Designing an antibody against a Thiomonas TPR_2 repeat protein

The antibody Fv studied here covers two helical stretches and their connecting loop on a tetratricopeptide TPR_2 repeat protein from Thiomonas. The surface mixes basic side chains with leucines and a few acidic groups. All structures and binding outcomes are computed predictions, not assay results.

Target sequence: MTPTPPKTRRQFEADAQKAHFARIRHVSKTCNDDLALRAKLLARCAELYREDLARAEADYRKQQSEAGQR

Starting design: VH: EVQLVESGGGLVQPGGSLRLSCVASGLTFNNYAVSWVRQAPGKGLEWVSAIDEDGGSTYYSDSVKGRFTISRDSSMNTLYLQMDSLRVEDTAVYFCARGLGSLPYDYYPPAIGFDYWGQGTLVTVSS VL: QSVVTQPPSVSAAPGQKVTISCSGGSFGSRSYGVSWYQQLPGTAPKLLIYDNKIQLSGIPDRFSGSKSGTSATLDITGLQTGDEADYYCGTWDDSLSAGVFGGGTKLTVL

Backbone model:
């Protein structure tokens, strides 16, 4: 039995990408009768995605630091 | 013209029943959770009940649980509230409201972001 | 059980600024977005702010929202007499499986 290998940067990003897709799908199903609001909500989705990616990067760097890399 | 129109309010004695309806025109309830929100005379807003976009889940405030039943008819763009065992404290204007839902993460609770409201229907429970 | 608290009233002169707060102990580690509603006398509520800070179409820029920690705020600048209304915050409470509103804030423009 071997230990689980360290996660790649892309593997840390996977949850952020899932959340982003789910938010985009939700906005796409709603707000069809208010295009200005829909545009604001899509911009908000982009903000949330950037925040989630920043968290994923922090988690990746924490793994690398604990493994003695850097 | 875009509007939500509630009906079915009136005067009823304690222990009685009423059925409220809300019909959307110029907009759709499809893909939206919808709620009933009430306001007693001179008081604040109180959320009462919600039903999710496909009718699979229903939610009730503790004050009405077991007495009120929410339902929807997607083909008629209509929301209903069956109110049984009415009490004096149920006296209020009842609004229907369509919810945008929430954007945080991976769960979309039904009773957030009420972007359209009806003008309300008055329910008076009095002996 | 969670309680969502608003000041019962605020007042200021025309042209001034007010801040209305909304706080609750049940905003958890994942807080749901806070919405703000204006209710003019004798009318249905109107959504001003969605998801803490998103202004609805047709809402003037002088209405703005923010959220920090367990508290959310609605700021109204350039007050006008037509802003006299009751203001409510609203969100979802997972522990209750219920929508919740603050108790409301009466704004008076003097």
């Amino acid at each position: 039995m071997t230990p689980t290998p360290p996660k790649t940067r892309r593997q840390f990003e996977a949850d952020a990408q899932k959340a982003h897709f789910a938010r985009i799908r939700h906005v796409s199903k709603t707000c069809n009768d208010d295009l200005a609001l829909r545009a604001k909500l899509l911009a908000r989705c982009a903000e949330l995605y950037r925040e989630d990616l920043a968290r994923a990067e922090a988690d990746y760097r924490k793994q690398q630091s604990e493994a003695g890399q850097r | 013209e875009v509007q939500l129109v509630e009906s079915g309010g009136g005067l009823v004695q304690p222990g009685g029943s009423l059925r409220l309806s809300c019909v959307a025109s110029g907009l759709t309830f499809n893909n939206y959770a919808v709620s009933w929100v009430r306001q007693a005379p001179g008081k604040g807003l109180e959320w009462v009940s919600a039903i999710d976009e496909d009718g699979g889940s229903t939610y009730y405030s503790d004050s009405v649980k077991g007495r009120f039943t929410i339902s929807r008819d997607s083909s008629m763009n209509t929301l209903y509230l069956q109110m049984d065992s009415l009490r004096v404290e149920d006296t209020a204007v009842y609004f229907c409201a369509r919810g945008l839902g929430s954007l945080p993460y991976d769960y979309y609770p039904p009773a957030i972001g009420f972007d359209y409201w009806g003008q309300g229907t008055l329910v008076t429970v009095s002996s | 059980q969670s309680v969502v608290t608003q000041p019962p009233s605020v007042s200021a002169a025309p042209g001034q600024k007010v801040t209305i707060s909304c706080s609750g102990g049940s905003f958890g580690s994942r807080s749901y977005g806070v919405s703000w509603y204006q209710q003019l006398p004798g009318t249905a509520p109107k959504l001003l702010i969605y998801d803490n800070k998103i202004q609805l179409s047709g809402i003037p820029d002088r209405f703005s929202g923010s959220k920090s920690g367990t508290s959310a705020t609605l700021d109204i600048t350039g007050l006008q007499t037509g802003d006299e209304a009751d203001y409510y915050c609203g969100t979802w409470d997972d522990s209750l499986s219920a929508g919740v509103f603050g108790g409301g804030t009466k704004l008076t423009v003097l």

Heavy- and light-chain residues carry the prefixes H: and L:, numbered sequentially along each chain; unprefixed residues belong to the target. Initially, the heavy chain meets the target from Ala22 to Asp33 and reaches Leu41 and Arg44, while the light chain lies along Asp34 to Glu47. Each design is compared with the template, the best design so far.

1. Does phenylalanine in place of H:Tyr108, with valine in place of L:Ile54, help or hurt? Result: It is predicted to help. In CDR-H3, the tyrosine packs on His26 and hydrogen-bonds to the backbone of Ala22 and Arg23; phenylalanine, lacking the hydroxyl, packs on all three. In CDR-L2, the smaller valine keeps isoleucine's contacts with Lys40, Leu41 and Arg44. H:Leu103 trades Arg44 for Val27. Nonpolar packing may suit these patches, but neither substitution can be credited alone. Both enter the template.

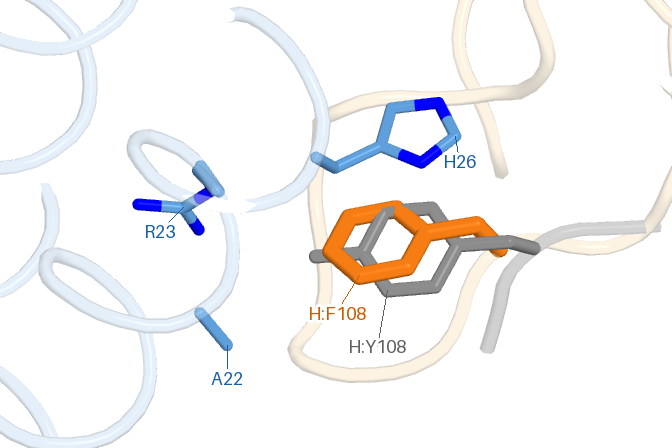
Phenylalanine in place of H:Tyr108 beside Ala22, Arg23 and His26, with the old side chain gray, the new one orange and target residues blue. In every panel, a dashed line is a polar contact in that particular model; only those that persist from model to model count as bonds in the text.

2. Does aspartate in place of H:Asn31, with arginine in place of L:Gln55, make this a better binder? Result: No, a far worse one by prediction. In the template, H:Asn31 of CDR-H1 rests against Lys29, and L:Gln55 makes a backbone hydrogen bond to Lys40. The variant cannot be placed reliably on the target. Arginine might repel Lys40, but the cause remains uncertain.

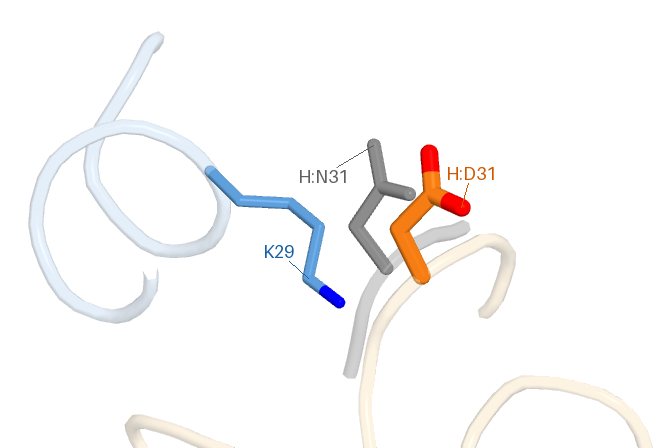
Aspartate in place of H:Asn31 near Lys29, with the variant overlaid on the template's pose.

3. Would histidine in place of H:Leu100, with lysine in place of L:Ser57, hurt the binder's grip? Result: Yes, modelled binding weakens greatly. H:Leu100 makes a backbone hydrogen bond to His26, and L:Ser57 grazes Asp34, Ala36 and Leu37. No dependable binding arrangement emerges, although lysine could in principle pair with Asp34. Either new side chain may fit poorly.

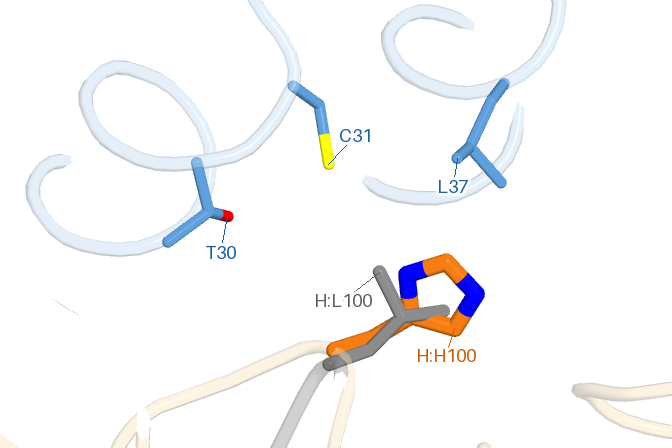
Histidine in place of H:Leu100 near Thr30, Cys31 and Leu37.

4. Were the binder to carry methionine in place of H:Tyr105 and arginine in place of L:Lys53, how would it fare? Result: Likely worse than the template. The tyrosine's faint contact with Arg23 disappears. Arginine keeps lysine's salt bridge to Glu47 and its like-charge proximity to Arg44, but no longer packs on Arg44. CDR-H3 also loses contacts with Ala22, Arg23 and Val27, so preserving charge apparently does not guarantee preserving fit.

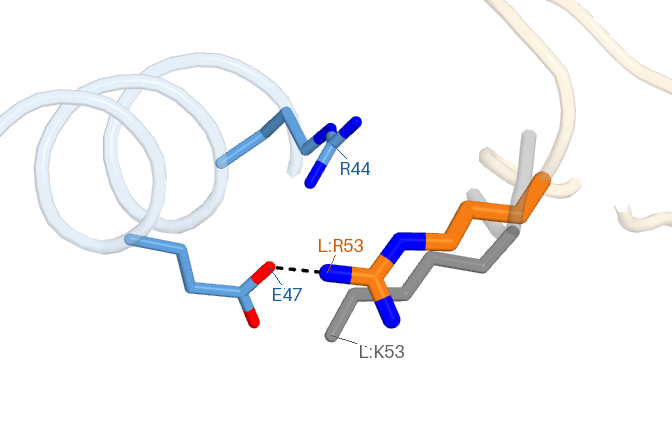
Arginine in place of L:Lys53 beside Arg44 and Glu47.

5. Does glutamine in place of H:Leu103, with tyrosine in place of L:Ser57, help or hurt? Result: It is predicted to hurt badly. H:Leu103 packs on Val27 and makes a backbone hydrogen bond to Arg23, while L:Ser57 only brushes the target. The variant's position is unresolved. Polar glutamine may suit Val27 poorly, or tyrosine may crowd the region around Asp34.

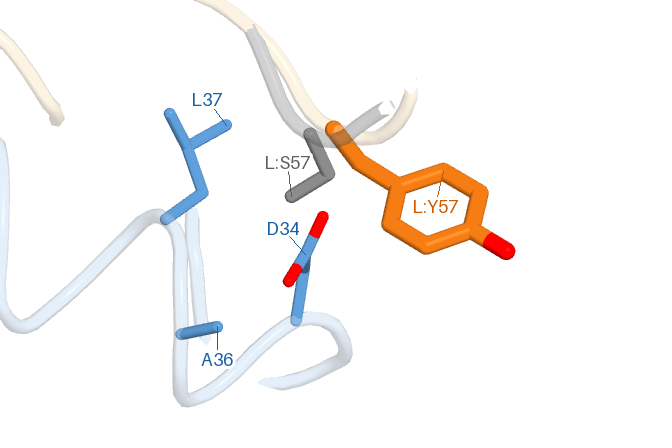
Tyrosine in place of L:Ser57 near Asp34, Ala36 and Leu37, with the variant overlaid on the template's pose.

6. Does tyrosine in place of H:Phe108, with phenylalanine in place of L:Lys53, make this a better binder? Result: No, it is expected to be much worse, and the model finds no convincing placement. H:Phe108 covers Ala22, Arg23 and His26, but the starting design accommodates tyrosine there. Suspicion therefore falls on L:Phe53, which cannot replace lysine's salt bridge to Glu47, though the pair does not isolate it.

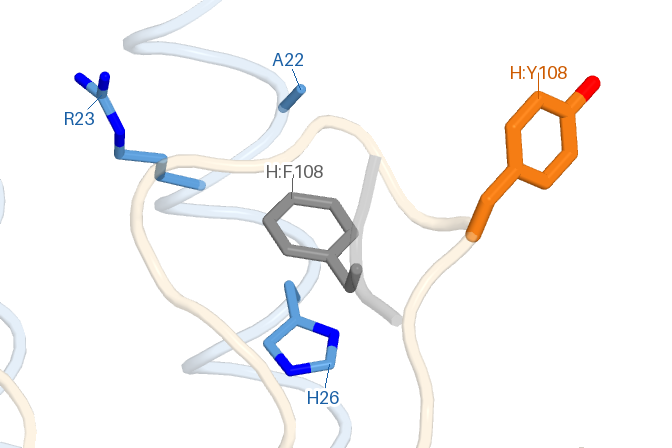
Tyrosine in place of H:Phe108 near Ala22, Arg23 and His26, with the variant overlaid on the template's pose.

7. Would tryptophan in place of L:Val54 hurt the binder's grip? Result: Yes, predicted binding falls sharply. Valine nestles against Leu41 and the long side chains of Lys40 and Arg44. This substitution alone leaves the complex without a reliable geometry, suggesting that a space suited to valine or isoleucine cannot hold a double ring.

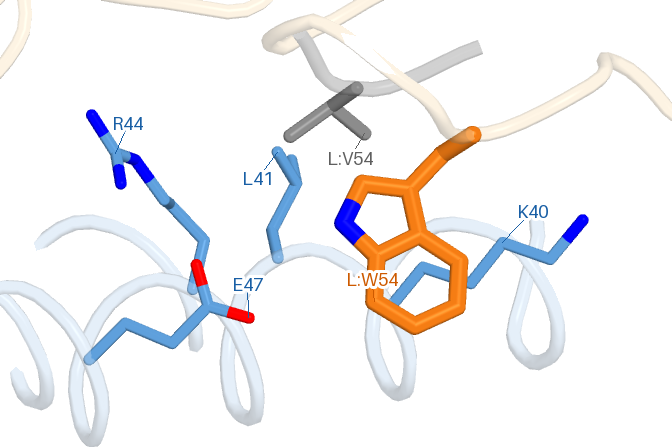
Tryptophan in place of L:Val54 among Lys40, Leu41, Arg44 and Glu47.

8. Were the binder to carry phenylalanine in place of L:Asn52 and tryptophan in place of L:Ser57, how would it fare? Result: Likely worse than the template. Both original residues touch the target lightly, L:Asn52 at Arg44 and L:Ser57 around Asp34. With the aromatic pair, docking becomes uncertain. Light contact need not mean spare room, although every enlargement of L:Ser57 so far comes with another substitution.

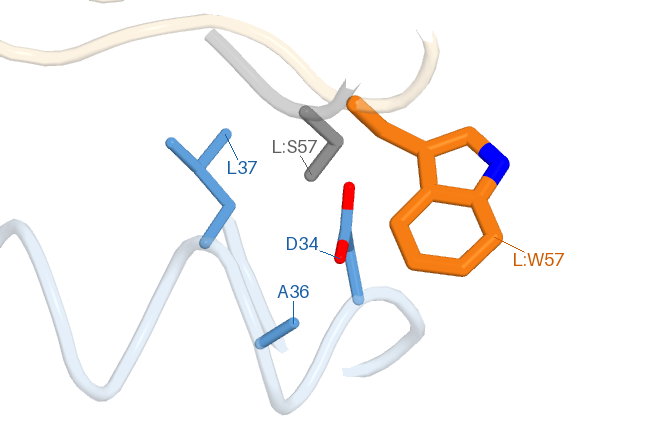
Tryptophan in place of L:Ser57 near Asp34, Ala36 and Leu37.

9. Does asparagine in place of H:Gly99, with lysine in place of L:Ser97, help or hurt? Result: It helps, the model predicts. Neither position, in CDR-H3 and CDR-L3 respectively, holds a steady target contact before or after. Elsewhere, H:Tyr107 gains packing on Lys18 and L:Asp51 on Arg44, while H:Leu103 leaves Val27, and both it and H:Pro104 lose backbone hydrogen bonds to Arg23. The effect may be indirect, through loop shape. Both substitutions join the template.

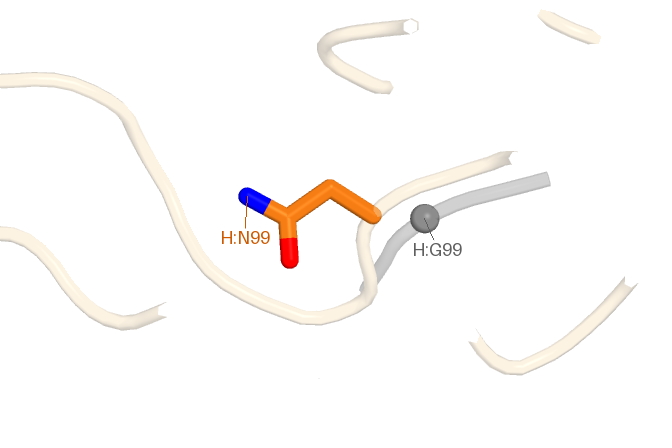
Asparagine in place of H:Gly99, with no target residue close enough to draw.

10. Does lysine in place of H:Arg98, with arginine in place of L:Asn52, make this a better binder? Result: No, a much poorer one in the computation. In the template, H:Arg98 just reaches Asp33 and L:Asn52 skims Arg44. The variant has no trustworthy placement. The shorter lysine may miss Asp33, or the added arginine may repel Arg44.

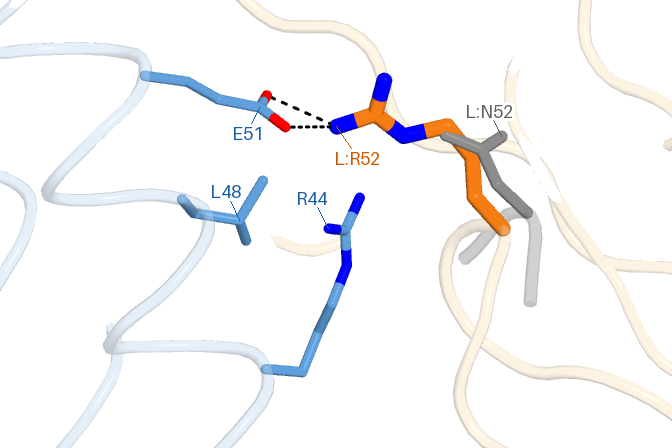
Arginine in place of L:Asn52 near Arg44, Leu48 and Glu51.

11. Would isoleucine in place of L:Val54 hurt the binder's grip? Result: No, predicted binding holds about steady. Isoleucine keeps the packing on Lys40 and Arg44, though not on Leu41. The site appears to accept either compact, branched side chain. The template retains valine.

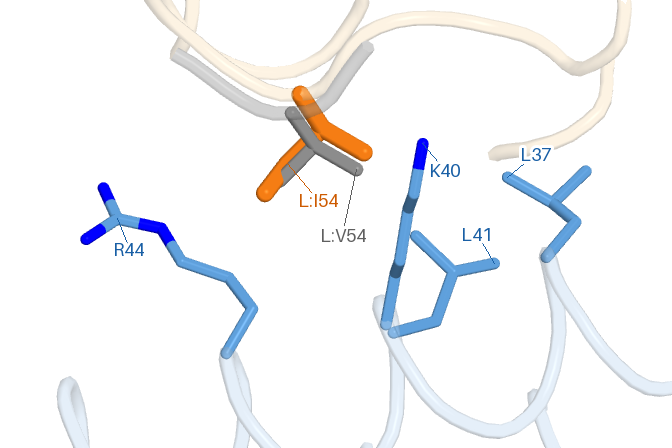
Isoleucine in place of L:Val54 among Leu37, Lys40, Leu41 and Arg44.

12. Were the binder to carry arginine in place of H:Pro104, how would it fare? Result: Likely far better than the template. Neither residue keeps steady contact with the target, and the only gain is H:Glu53 of CDR-H2 packing on His26. Removing proline's backbone constraint may let CDR-H3 settle differently, but the contacts do not explain so large a change. Arginine joins the template.

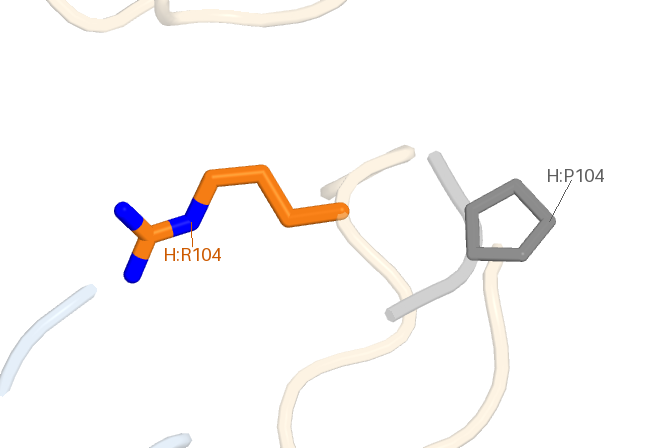
Arginine in place of H:Pro104, with the earlier binder overlaid on the variant's pose and no target residue close enough to draw.

13. Does leucine in place of H:Gly101 help or hurt? Result: It is predicted to hurt greatly. Glycine grazes His26, whereas leucine packs on His26, Val27 and Thr30, and the binder shifts. H:Leu103 gains contacts with Arg23 and Leu41, and H:Tyr32 moves its hydrogen bond from the backbone of Cys31 to that of Thr30. However, H:Glu53 and H:Leu100 lose their hold on His26. The added bulk seems to displace a better arrangement.

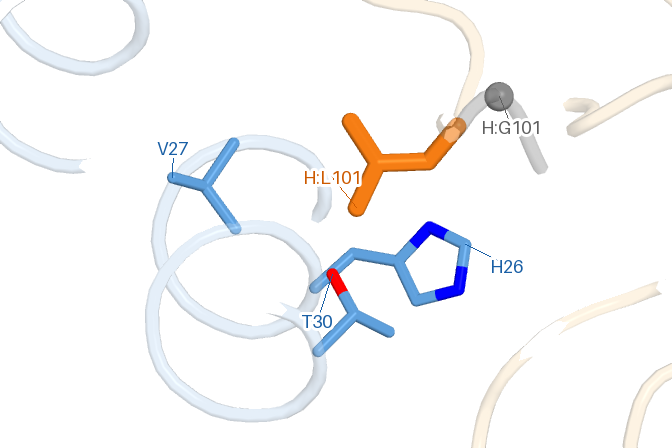
Leucine in place of H:Gly101 beside His26, Val27 and Thr30.

14. Does histidine in place of H:Tyr32, with tyrosine in place of H:Phe108, make this a better binder? Result: No, it is predicted to be about the same. Histidine keeps the packing on Thr30 but loses the hydrogen bond to the Cys31 backbone; H:Tyr108 keeps Ala22 and Arg23 but loses His26. The salt bridge from H:Arg98 to Asp33 goes, while H:Leu100 trades Leu37 for Leu41 and H:Tyr107 trades Ala22 for Ala19. These aromatic exchanges appear tolerable together, and the template stands.

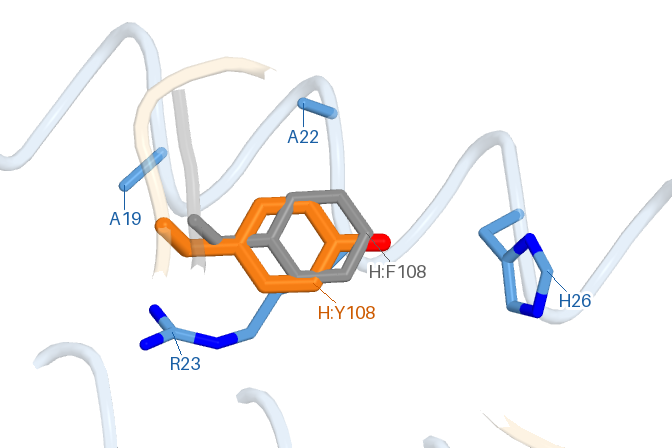
Tyrosine in place of H:Phe108 near Ala19, Ala22, Arg23 and His26.

15. Would asparagine in place of H:Tyr32, with methionine in place of L:Val54, hurt the binder's grip? Result: Yes, computed binding weakens greatly. Asparagine still touches Thr30 but loses the bond to Cys31, and methionine keeps valine's partners. H:Glu53 no longer packs on His26, nor L:Lys53 on Arg44. Design 14 also loses the Cys31 bond without a net penalty, so the missing ring or the longer methionine is a likelier cause.

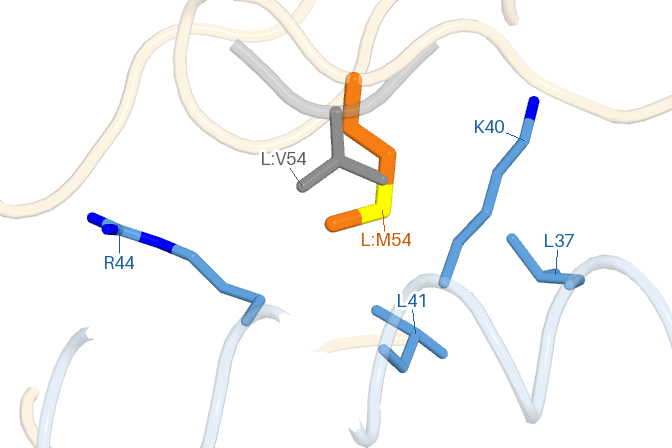
Methionine in place of L:Val54 among Leu37, Lys40, Leu41 and Arg44.

The best overall is design 12, which has a confidently modelled interface and is predicted to bind far better than the start. It carries H:Asn99, H:Arg104, H:Phe108, L:Val54 and L:Lys97.

Final design: VH: EVQLVESGGGLVQPGGSLRLSCVASGLTFNNYAVSWVRQAPGKGLEWVSAIDEDGGSTYYSDSVKGRFTISRDSSMNTLYLQMDSLRVEDTAVYFCARNLGSLRYDYFPPAIGFDYWGQGTLVTVSS VL: QSVVTQPPSVSAAPGQKVTISCSGGSFGSRSYGVSWYQQLPGTAPKLLIYDNKVQLSGIPDRFSGSKSGTSATLDITGLQTGDEADYYCGTWDDSLKAGVFGGGTKLTVL

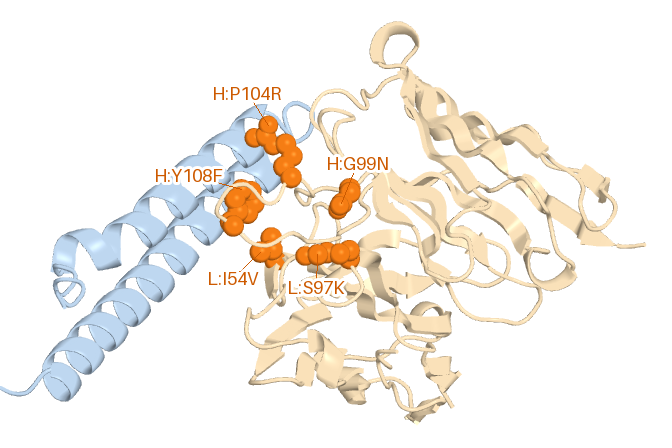
The final complex, with the target pale blue, the binder pale orange and side chains that differ from the start as orange spheres.

Against this target, the predictions favor aromatic side chains at H:107 and H:108 along the helix from Lys18 to His26, and a ring at H:32 against Thr30. His26 is a hub, also met by H:Glu53, H:Leu100 and H:Ser102. On the other helix, they favor valine or isoleucine at L:54, with L:Tyr50 on Leu41 and L:Leu56 on Leu37. The best model pairs L:Asp51 with Arg44, L:Lys53 with Glu47 and H:Arg98 with Asp33, though that last bridge appears dispensable. Away from direct contact, arginine is favored over proline at H:104, as is the pair H:Asn99 and L:Lys97.

The clearest things to avoid are leucine at H:101 and tryptophan at L:54, where added bulk is disfavored on its own. Larger residues at L:52 and L:57, arginine at L:55 and replacements for L:Lys53 also fare poorly in the predictions, but only paired substitutions support those cautions.